Biochemist: The target is an integron gene cassette protein from an uncultured Stenotrophomonas species: MELTTEQLQTLRHMLGIDKPDERAPEPYRDHYCASRGDADLDELARIGAVRLYRQCEHYDWYCTTEAGRAAAIASHRKIRLPKPKRIYSMYLHIADVHCGLTFREFLTSPDYADARSAA

The starting minibinder has 90 residues: GSSGRVIVDAQIYEYKKRFPKYVSISANFFSDDAELLEEKLKKLAEYLKSEFNARIKVEEVKRDGDFAAVSFRQFVPKEKAEEILERIRQ

Modelled complex:
């Protein structure tokens, strides 16, 4: 399977791994919603990188195949970030689902020590 | 029939290294009744805030006449994931 840079970027987007990261990529989604007849998704499906899994009157939904997912993961670019940026990124992810959590509280509370260590 | 429907497609994604105590629940709502979809999403948002101090991250909205689709996710503790997933599917 030969994939262009743009096709790999689309597959990484489907999996939510398009940003560089120090660690191995960990997908958190696997879908793409396209208008009916999207030529780029039709081509990805033809070469076996995605598959159509749901269709409605106006839209097609795709997910990656095993091969497309593996290619996207292999294409992920790793970057080592400074620890303060990794910790802040962890805070932002947790704060997105914990209303009212401040960065000071995240840094100082024992409740988040494990999350800080995992950064 | 006389009542609308919201179709739900949802899946749990685990974080093994970066966020080992959390998961992402990735979901899509689809409906030919956009107002019904909005009401279901509002009720889900209220539930997540009141029960888990959590919120929905909307990633994509599609609208075409009365049809709507919403792609969204939430980042939740692992031990709550199945409870929340069950509620999303209701």
């Amino acid at each position: 399977m030969e994939l262009t840079t743009e096709q790999l970027q689309t597959l990484r987007h489907m999996l939510g791994i398009d940003k560089p990261d120090e660690r191995a990529p960990e997908p958190y989604r696997d879908h793409y919603c396209a208008s009916r007849g999207d030529a780029d998704l039709d081509e990805l499906a033809r070469i076996g990188a995605v598959r159509l899994y749901r269709q409605c009157e106006h839209y097609d939904w795709y997910c990656t195949t095993e091969a497309g997912r593996a290619a996207a993961i292999a294409s992920h670019r790793k970057i080592r970030l400074p620890k303060p940026k990794r910790i802040y990124s962890m805070y932002l992810h947790i704060a997105d689902v914990h209303c009212g959590l401040t960065f000071r509280e995240f840094l100082t509370s024992p409740d988040y020590a494990d999350a800080r260590s995992a950064a | 029939g006389s009542s609308g429907r919201v179709i739900v497609d949802a899946q749990i994604y685990e974080y093994k290294k970066r966020f080992p105590k959390y998961v992402s629940i990735s979901a899509n709502f689809f409906s030919d009744d956009a107002e019904l979809l909005e009401e279901k999403l509002k009720k889900l948002a209220e539930y997540l805030k009141s029960e888990f101090n959590a919120r929905i991250k909307v990633e994509e909205v599609k609208r075409d006449g009365d049809f709507a689709a919403v792609s969204f996710r939430q980042f939740v503790p692992k031990e709550k994931a199945e409870e929340i997933l069950e509620r999303i599917r209701q």

Where does it sit?

Structural biologist: Its sheet and an adjoining loop cover three target regions: Asp21 to Cys33, Tyr53 to Trp61, and the mostly helical Met90 to Cys99. All structures and binding effects here are computed, not measured.

Biochemist: Do the binder edits Lys17Tyr, Arg55Glu and Glu59Arg compromise recognition?

Structural biologist: No, predicted recognition improves greatly. Loop residue Tyr17 keeps a backbone hydrogen bond to target Glu26 and lies against it and Ala24. Glu55 gives up contacts with target Asp96 and Val97, while strand position 59 switches its salt bridge from target Arg29 to Asp96. No edit can be credited alone; all three enter the running best.

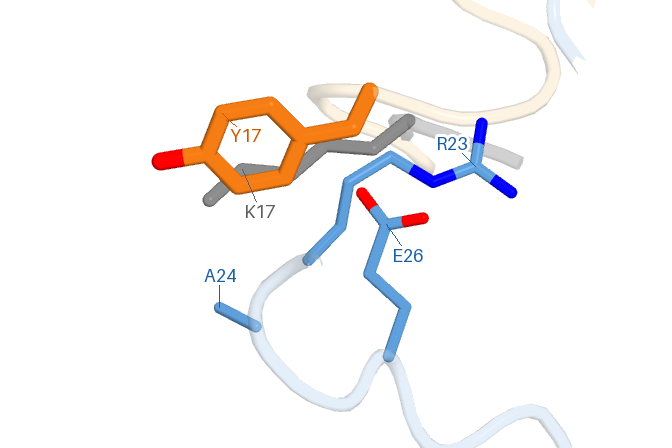
Lys17Tyr, old side chain gray and new orange, with target Arg23, Ala24 and Glu26 in blue. These views use one predicted model apiece and draw its polar contacts as dashes; the description keeps to bonds found in a majority of the models.

Biochemist: Does adding Tyr13Phe, Glu46Asn and Arg73Gly tighten binding?

Structural biologist: No, modelled binding is weaker. In the sheet, Phe13 lacks the hydroxyl that bonded to target Asp30's backbone, and Gly73 forfeits a salt bridge to target Asp96. Binder helix position 46 makes no lasting contact either way.

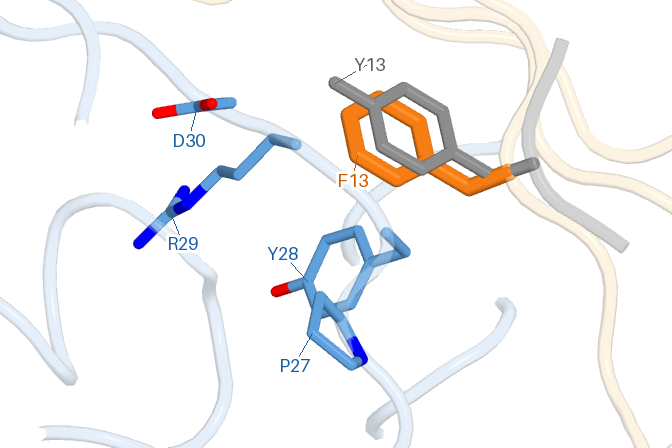
Tyr13Phe beside target Pro27, Tyr28, Arg29 and Asp30.

Biochemist: If Phe19Leu, Glu60Asn and Ala69Ile were made instead, would binding suffer?

Structural biologist: Yes, severely, by prediction. The smaller Leu19 in the loop retains target Ile94 and Ala115 but loses Met90 and His93. In the sheet, Asn60 drops a hydrogen bond to target His31, though Ile69 adds contact with target Cys56.

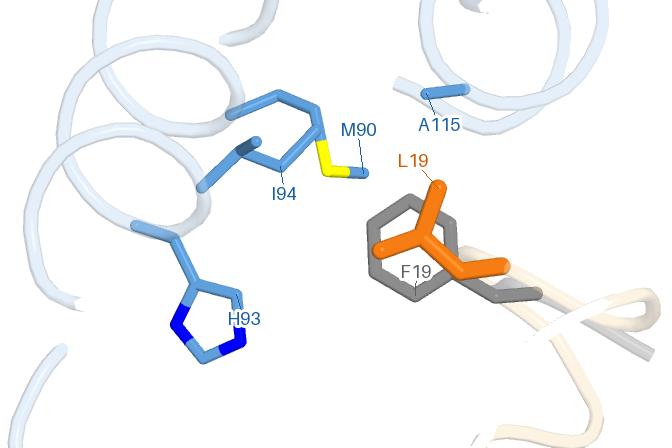
Phe19Leu beside target Met90, His93, Ile94 and Ala115.

Biochemist: Summarise the consequence of Ile7Ser with Tyr13Phe.

Structural biologist: Reduced predicted binding. Ser7, on the first strand, scarcely reaches target Arg54, where isoleucine rested. Phe13 keeps its ring contacts but again cannot hydrogen-bond to target Asp30.

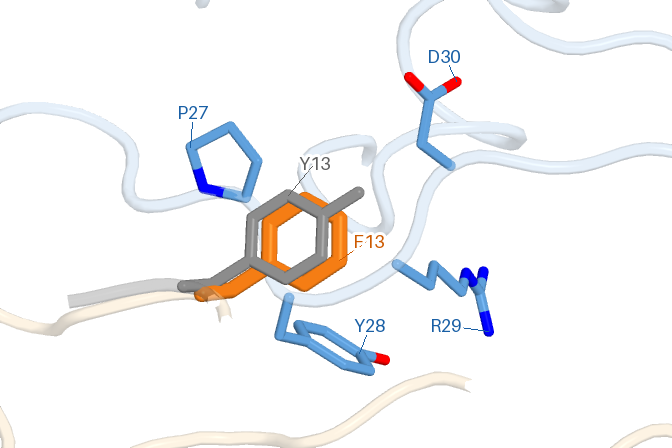
Tyr13Phe along target Pro27 to Asp30.

Biochemist: Does the Arg18His, Asp64Glu, Arg73Leu design bind more tightly than the running best?

Structural biologist: No, less tightly in the model. Loop residue His18 replaces salt bridges to target Asp21 and Glu26 with hydrogen bonds, and Leu73 loses the bridge to target Asp96. Glu64 preserves its hydrogen bonds, so lost charge pairing is a plausible cause.

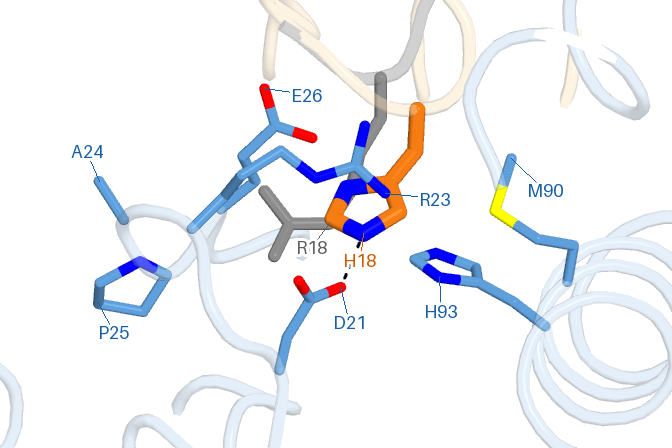
Arg18His near target Asp21, Glu26 and Met90.

Biochemist: Do Tyr13Phe and Lys16Ser compromise recognition?

Structural biologist: Yes, predicted recognition is badly compromised. No reliable placement emerges, so new contacts cannot explain it. Beforehand, Tyr13 bonded to target Asp30, and loop residue Lys16 used its backbone to bond to target Glu26.

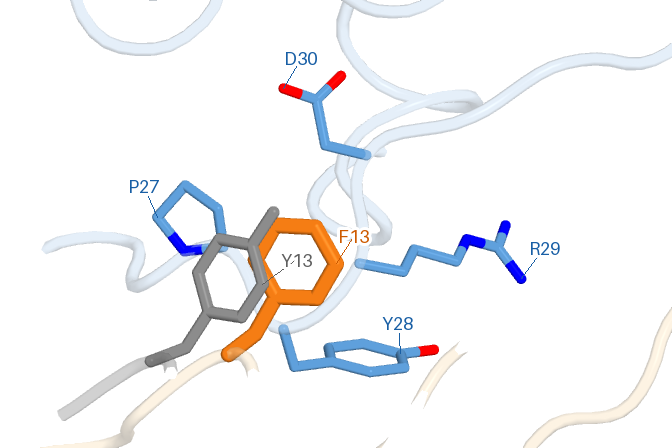
Tyr13Phe with target Pro27, Tyr28, Arg29 and Asp30.

Biochemist: With Arg18Asp, Lys57Met and Glu60Leu, is binding tighter?

Structural biologist: No, computed binding is far weaker, and the binder's position is uncertain. Asp18 would bring negative charge toward target Asp21 and Glu26, probably repelling them. Leu60 cannot reproduce glutamate's hydrogen bond to target His31, and Met57 replaces a strand lysine that touched target Cys99.

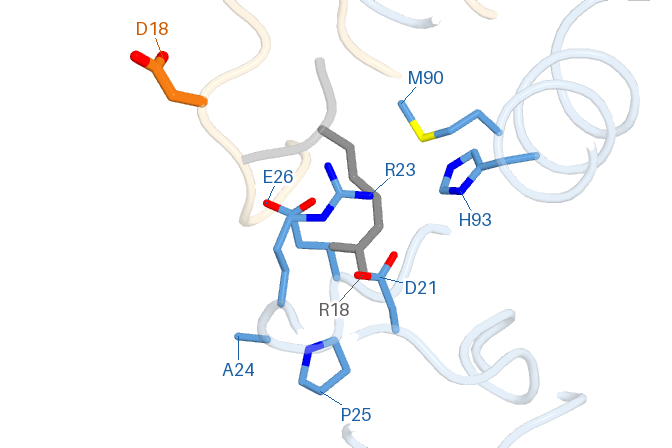
Arg18Asp overlaid on the earlier design's pose, near target Asp21 and Glu26.

Biochemist: Would binding suffer with Ile7Met and Asp64Gly?

Structural biologist: Yes, it is expected to suffer greatly. Strand residue Asp64 hydrogen-bonded to the target loop at Glu57 and His58; glycine, lacking a side chain, only grazes it. Met7 also loses most of the contact with target Arg54.

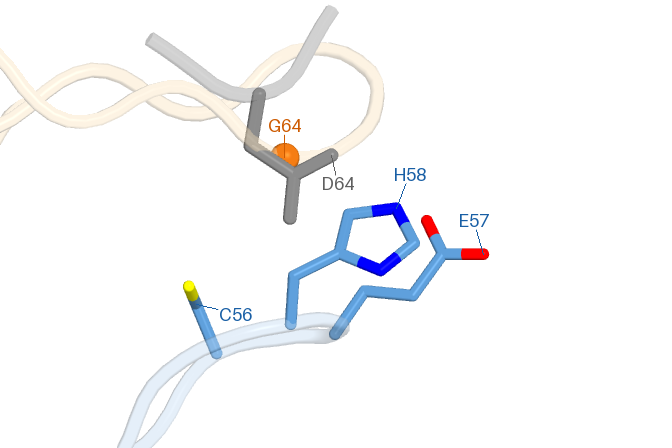
Asp64Gly beside target Cys56, Glu57 and His58.

Biochemist: Summarise the effect of Phe30Asp, Glu55Trp and Arg73Glu.

Structural biologist: Reduced binding in the model. Binder Asp30 and Glu73 form salt bridges with target Arg54 and Arg29 respectively, and Trp55 meets target Cys99 and Gly100. Those gains may not repay losing the sheet's Phe30 ring against target Tyr53 and Trp61, or the bridges from binder Arg73 and Arg18 to target Asp96 and Glu26.

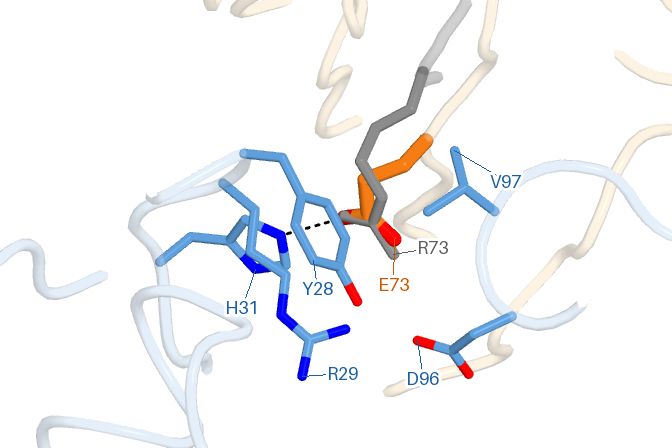
Arg73Glu among target Tyr28, Arg29, His31 and Asp96.

Biochemist: Does the Tyr13Phe, Val70Ile, Phe75Glu design hold the target more tightly?

Structural biologist: No, much less tightly, by prediction. On the fourth strand, Glu75 puts a charge against nonpolar target Val97 and loses a backbone hydrogen bond to it, while position 70 has no stable contact before or after. Phe13 again lacks the bond to target Asp30, and binder Tyr15 lets go of target His93.

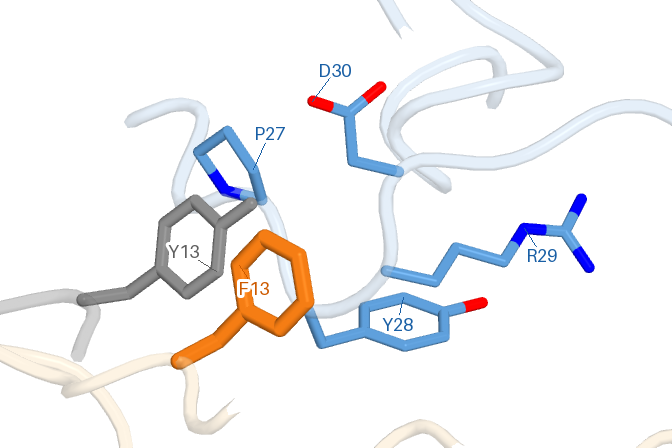
Tyr13Phe next to target Pro27 through Asp30.

Biochemist: Do Arg18Met and Asn28Tyr compromise recognition?

Structural biologist: Yes, modelled recognition falls sharply. Met18 lies against target Glu26, Met90 and His93 but cannot form arginine's salt bridges. Binder Tyr28, on the second strand, gains packing with target His31 and Trp61, apparently without compensating.

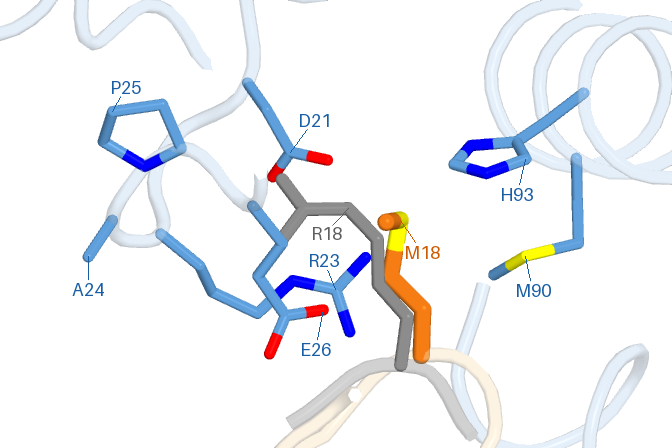
Arg18Met near target Asp21, Glu26, Met90 and His93.

Biochemist: Is binding tighter with Arg18Asn and Asp64Arg?

Structural biologist: No, predicted binding is much weaker, with no dependable arrangement of the complex. I can only infer that neutral Asn18 sacrifices charge pairing with target Asp21 and Glu26, and that long, positive Arg64 poorly replaces aspartate beside target His58.

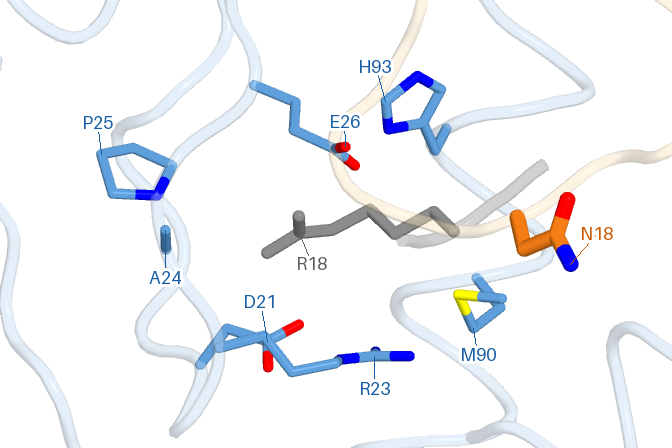
Arg18Asn overlaid on the earlier design's pose, near target Asp21 and Glu26.

Biochemist: If Tyr15Ile and Glu55Ala were made, would binding suffer?

Structural biologist: Yes, computed binding suffers heavily. Loop residue Tyr15 nestled among target Glu26, Tyr28 and His93, hydrogen-bonding to the histidine; isoleucine makes only glancing contact. Binder position 55 merely brushes target Cys99 either way, making the lost tyrosine the likelier cause.

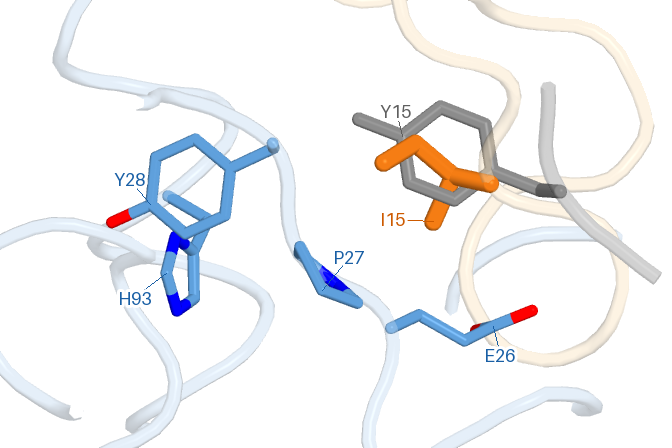
Tyr15Ile beside target Glu26, Pro27, Tyr28 and His93.

Biochemist: Summarise what Tyr13Val, Lys57Met and Arg73Leu do.

Structural biologist: Greatly reduced predicted binding, with a placement too uncertain to read contacts from. The edits remove a ring that lay along target Pro27 to Arg29, a lysine beside target Cys99, and a charge paired with target Asp96.

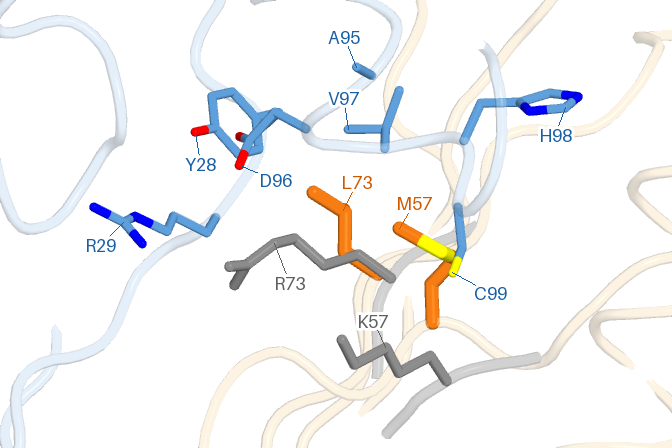
Arg73Leu and Lys57Met near target Arg29, Asp96, Val97 and Cys99.

Biochemist: Does the Tyr15Asn, Lys62Arg, Phe75Trp design bind more tightly than the running best?

Structural biologist: No, far less tightly in the model. Asn15 loses tyrosine's contacts, and strand residue Arg62 keeps target Cys33 and Trp61 but not Tyr59. The bulkier Trp75 leaves target Val97 for Met90, His93 and Ile94. The whole binder shifts, perhaps reflecting the altered bulk at both aromatic positions.

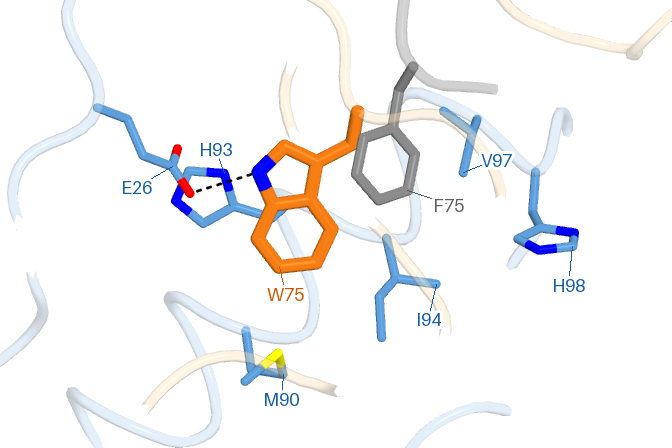
Phe75Trp beside target Met90, His93, Ile94 and Val97.

Biochemist: Do Ile7Ser and Gln74Leu compromise recognition?

Structural biologist: No, predicted recognition improves, and both edits are kept. Ser7 hardly reaches target Arg54, and binder strand positions 74 and 75 lose backbone hydrogen bonds to target Val97. These losses do not explain the gain. Adjustments elsewhere might: binder Asn28 now bonds to target Tyr53, as it also does in several poorer designs, and binder Lys57 settles against target Val97 and His98.

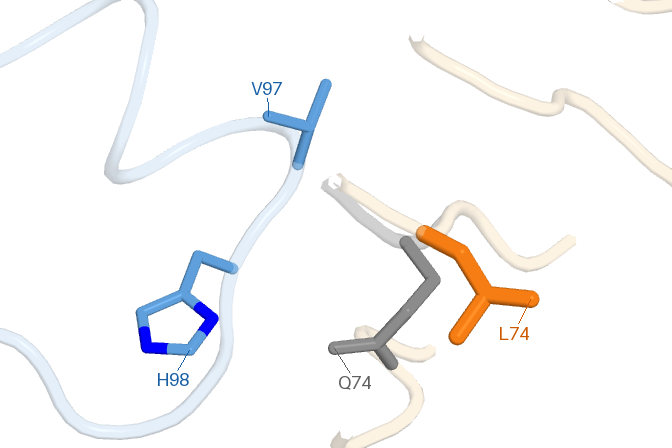
Gln74Leu beside target Val97 and His98.

Biochemist: Which design is best overall?

Structural biologist: The one carrying Ile7Ser, Lys17Tyr, Arg55Glu, Glu59Arg and Gln74Leu, with a confidently modelled interface and far better predicted binding than the start: GSSGRVSVDAQIYEYKYRFPKYVSISANFFSDDAELLEEKLKKLAEYLKSEFNAEIKVREVKRDGDFAAVSFRLFVPKEKAEEILERIRQ

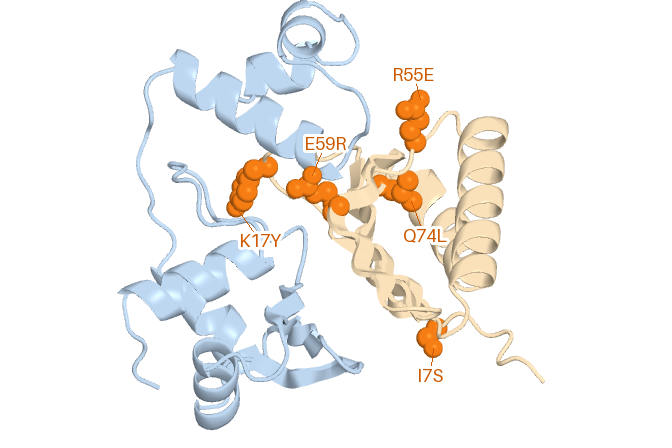
The final complex, target pale blue and binder pale orange, with side chains changed from the start as orange spheres.

Biochemist: What does this target want from a binder?

Structural biologist: Because edits come in groups, individual roles are inferred. The predictions favor binder Arg18 pairing with target Asp21 and Glu26, surrounded by aromatics: Tyr13 along target Pro27 to Arg29, Tyr15 at target His93, Tyr17 over target Glu26, and Phe19 against target Met90, His93 and Ile94.

Across the binder's sheet, they favor Arg59 and Arg73 facing target Asp96, hydrogen-bonding carboxylates at 60 and 64 for target His31 and His58, Phe30 against target Tyr53 and Trp61, and Phe75 on target Val97. They disfavor neutralising or reversing the binder's charge at 18 or 73, putting glycine or arginine at 64, and trimming the aromatics at 13, 15 or 19, even by Tyr13's hydroxyl.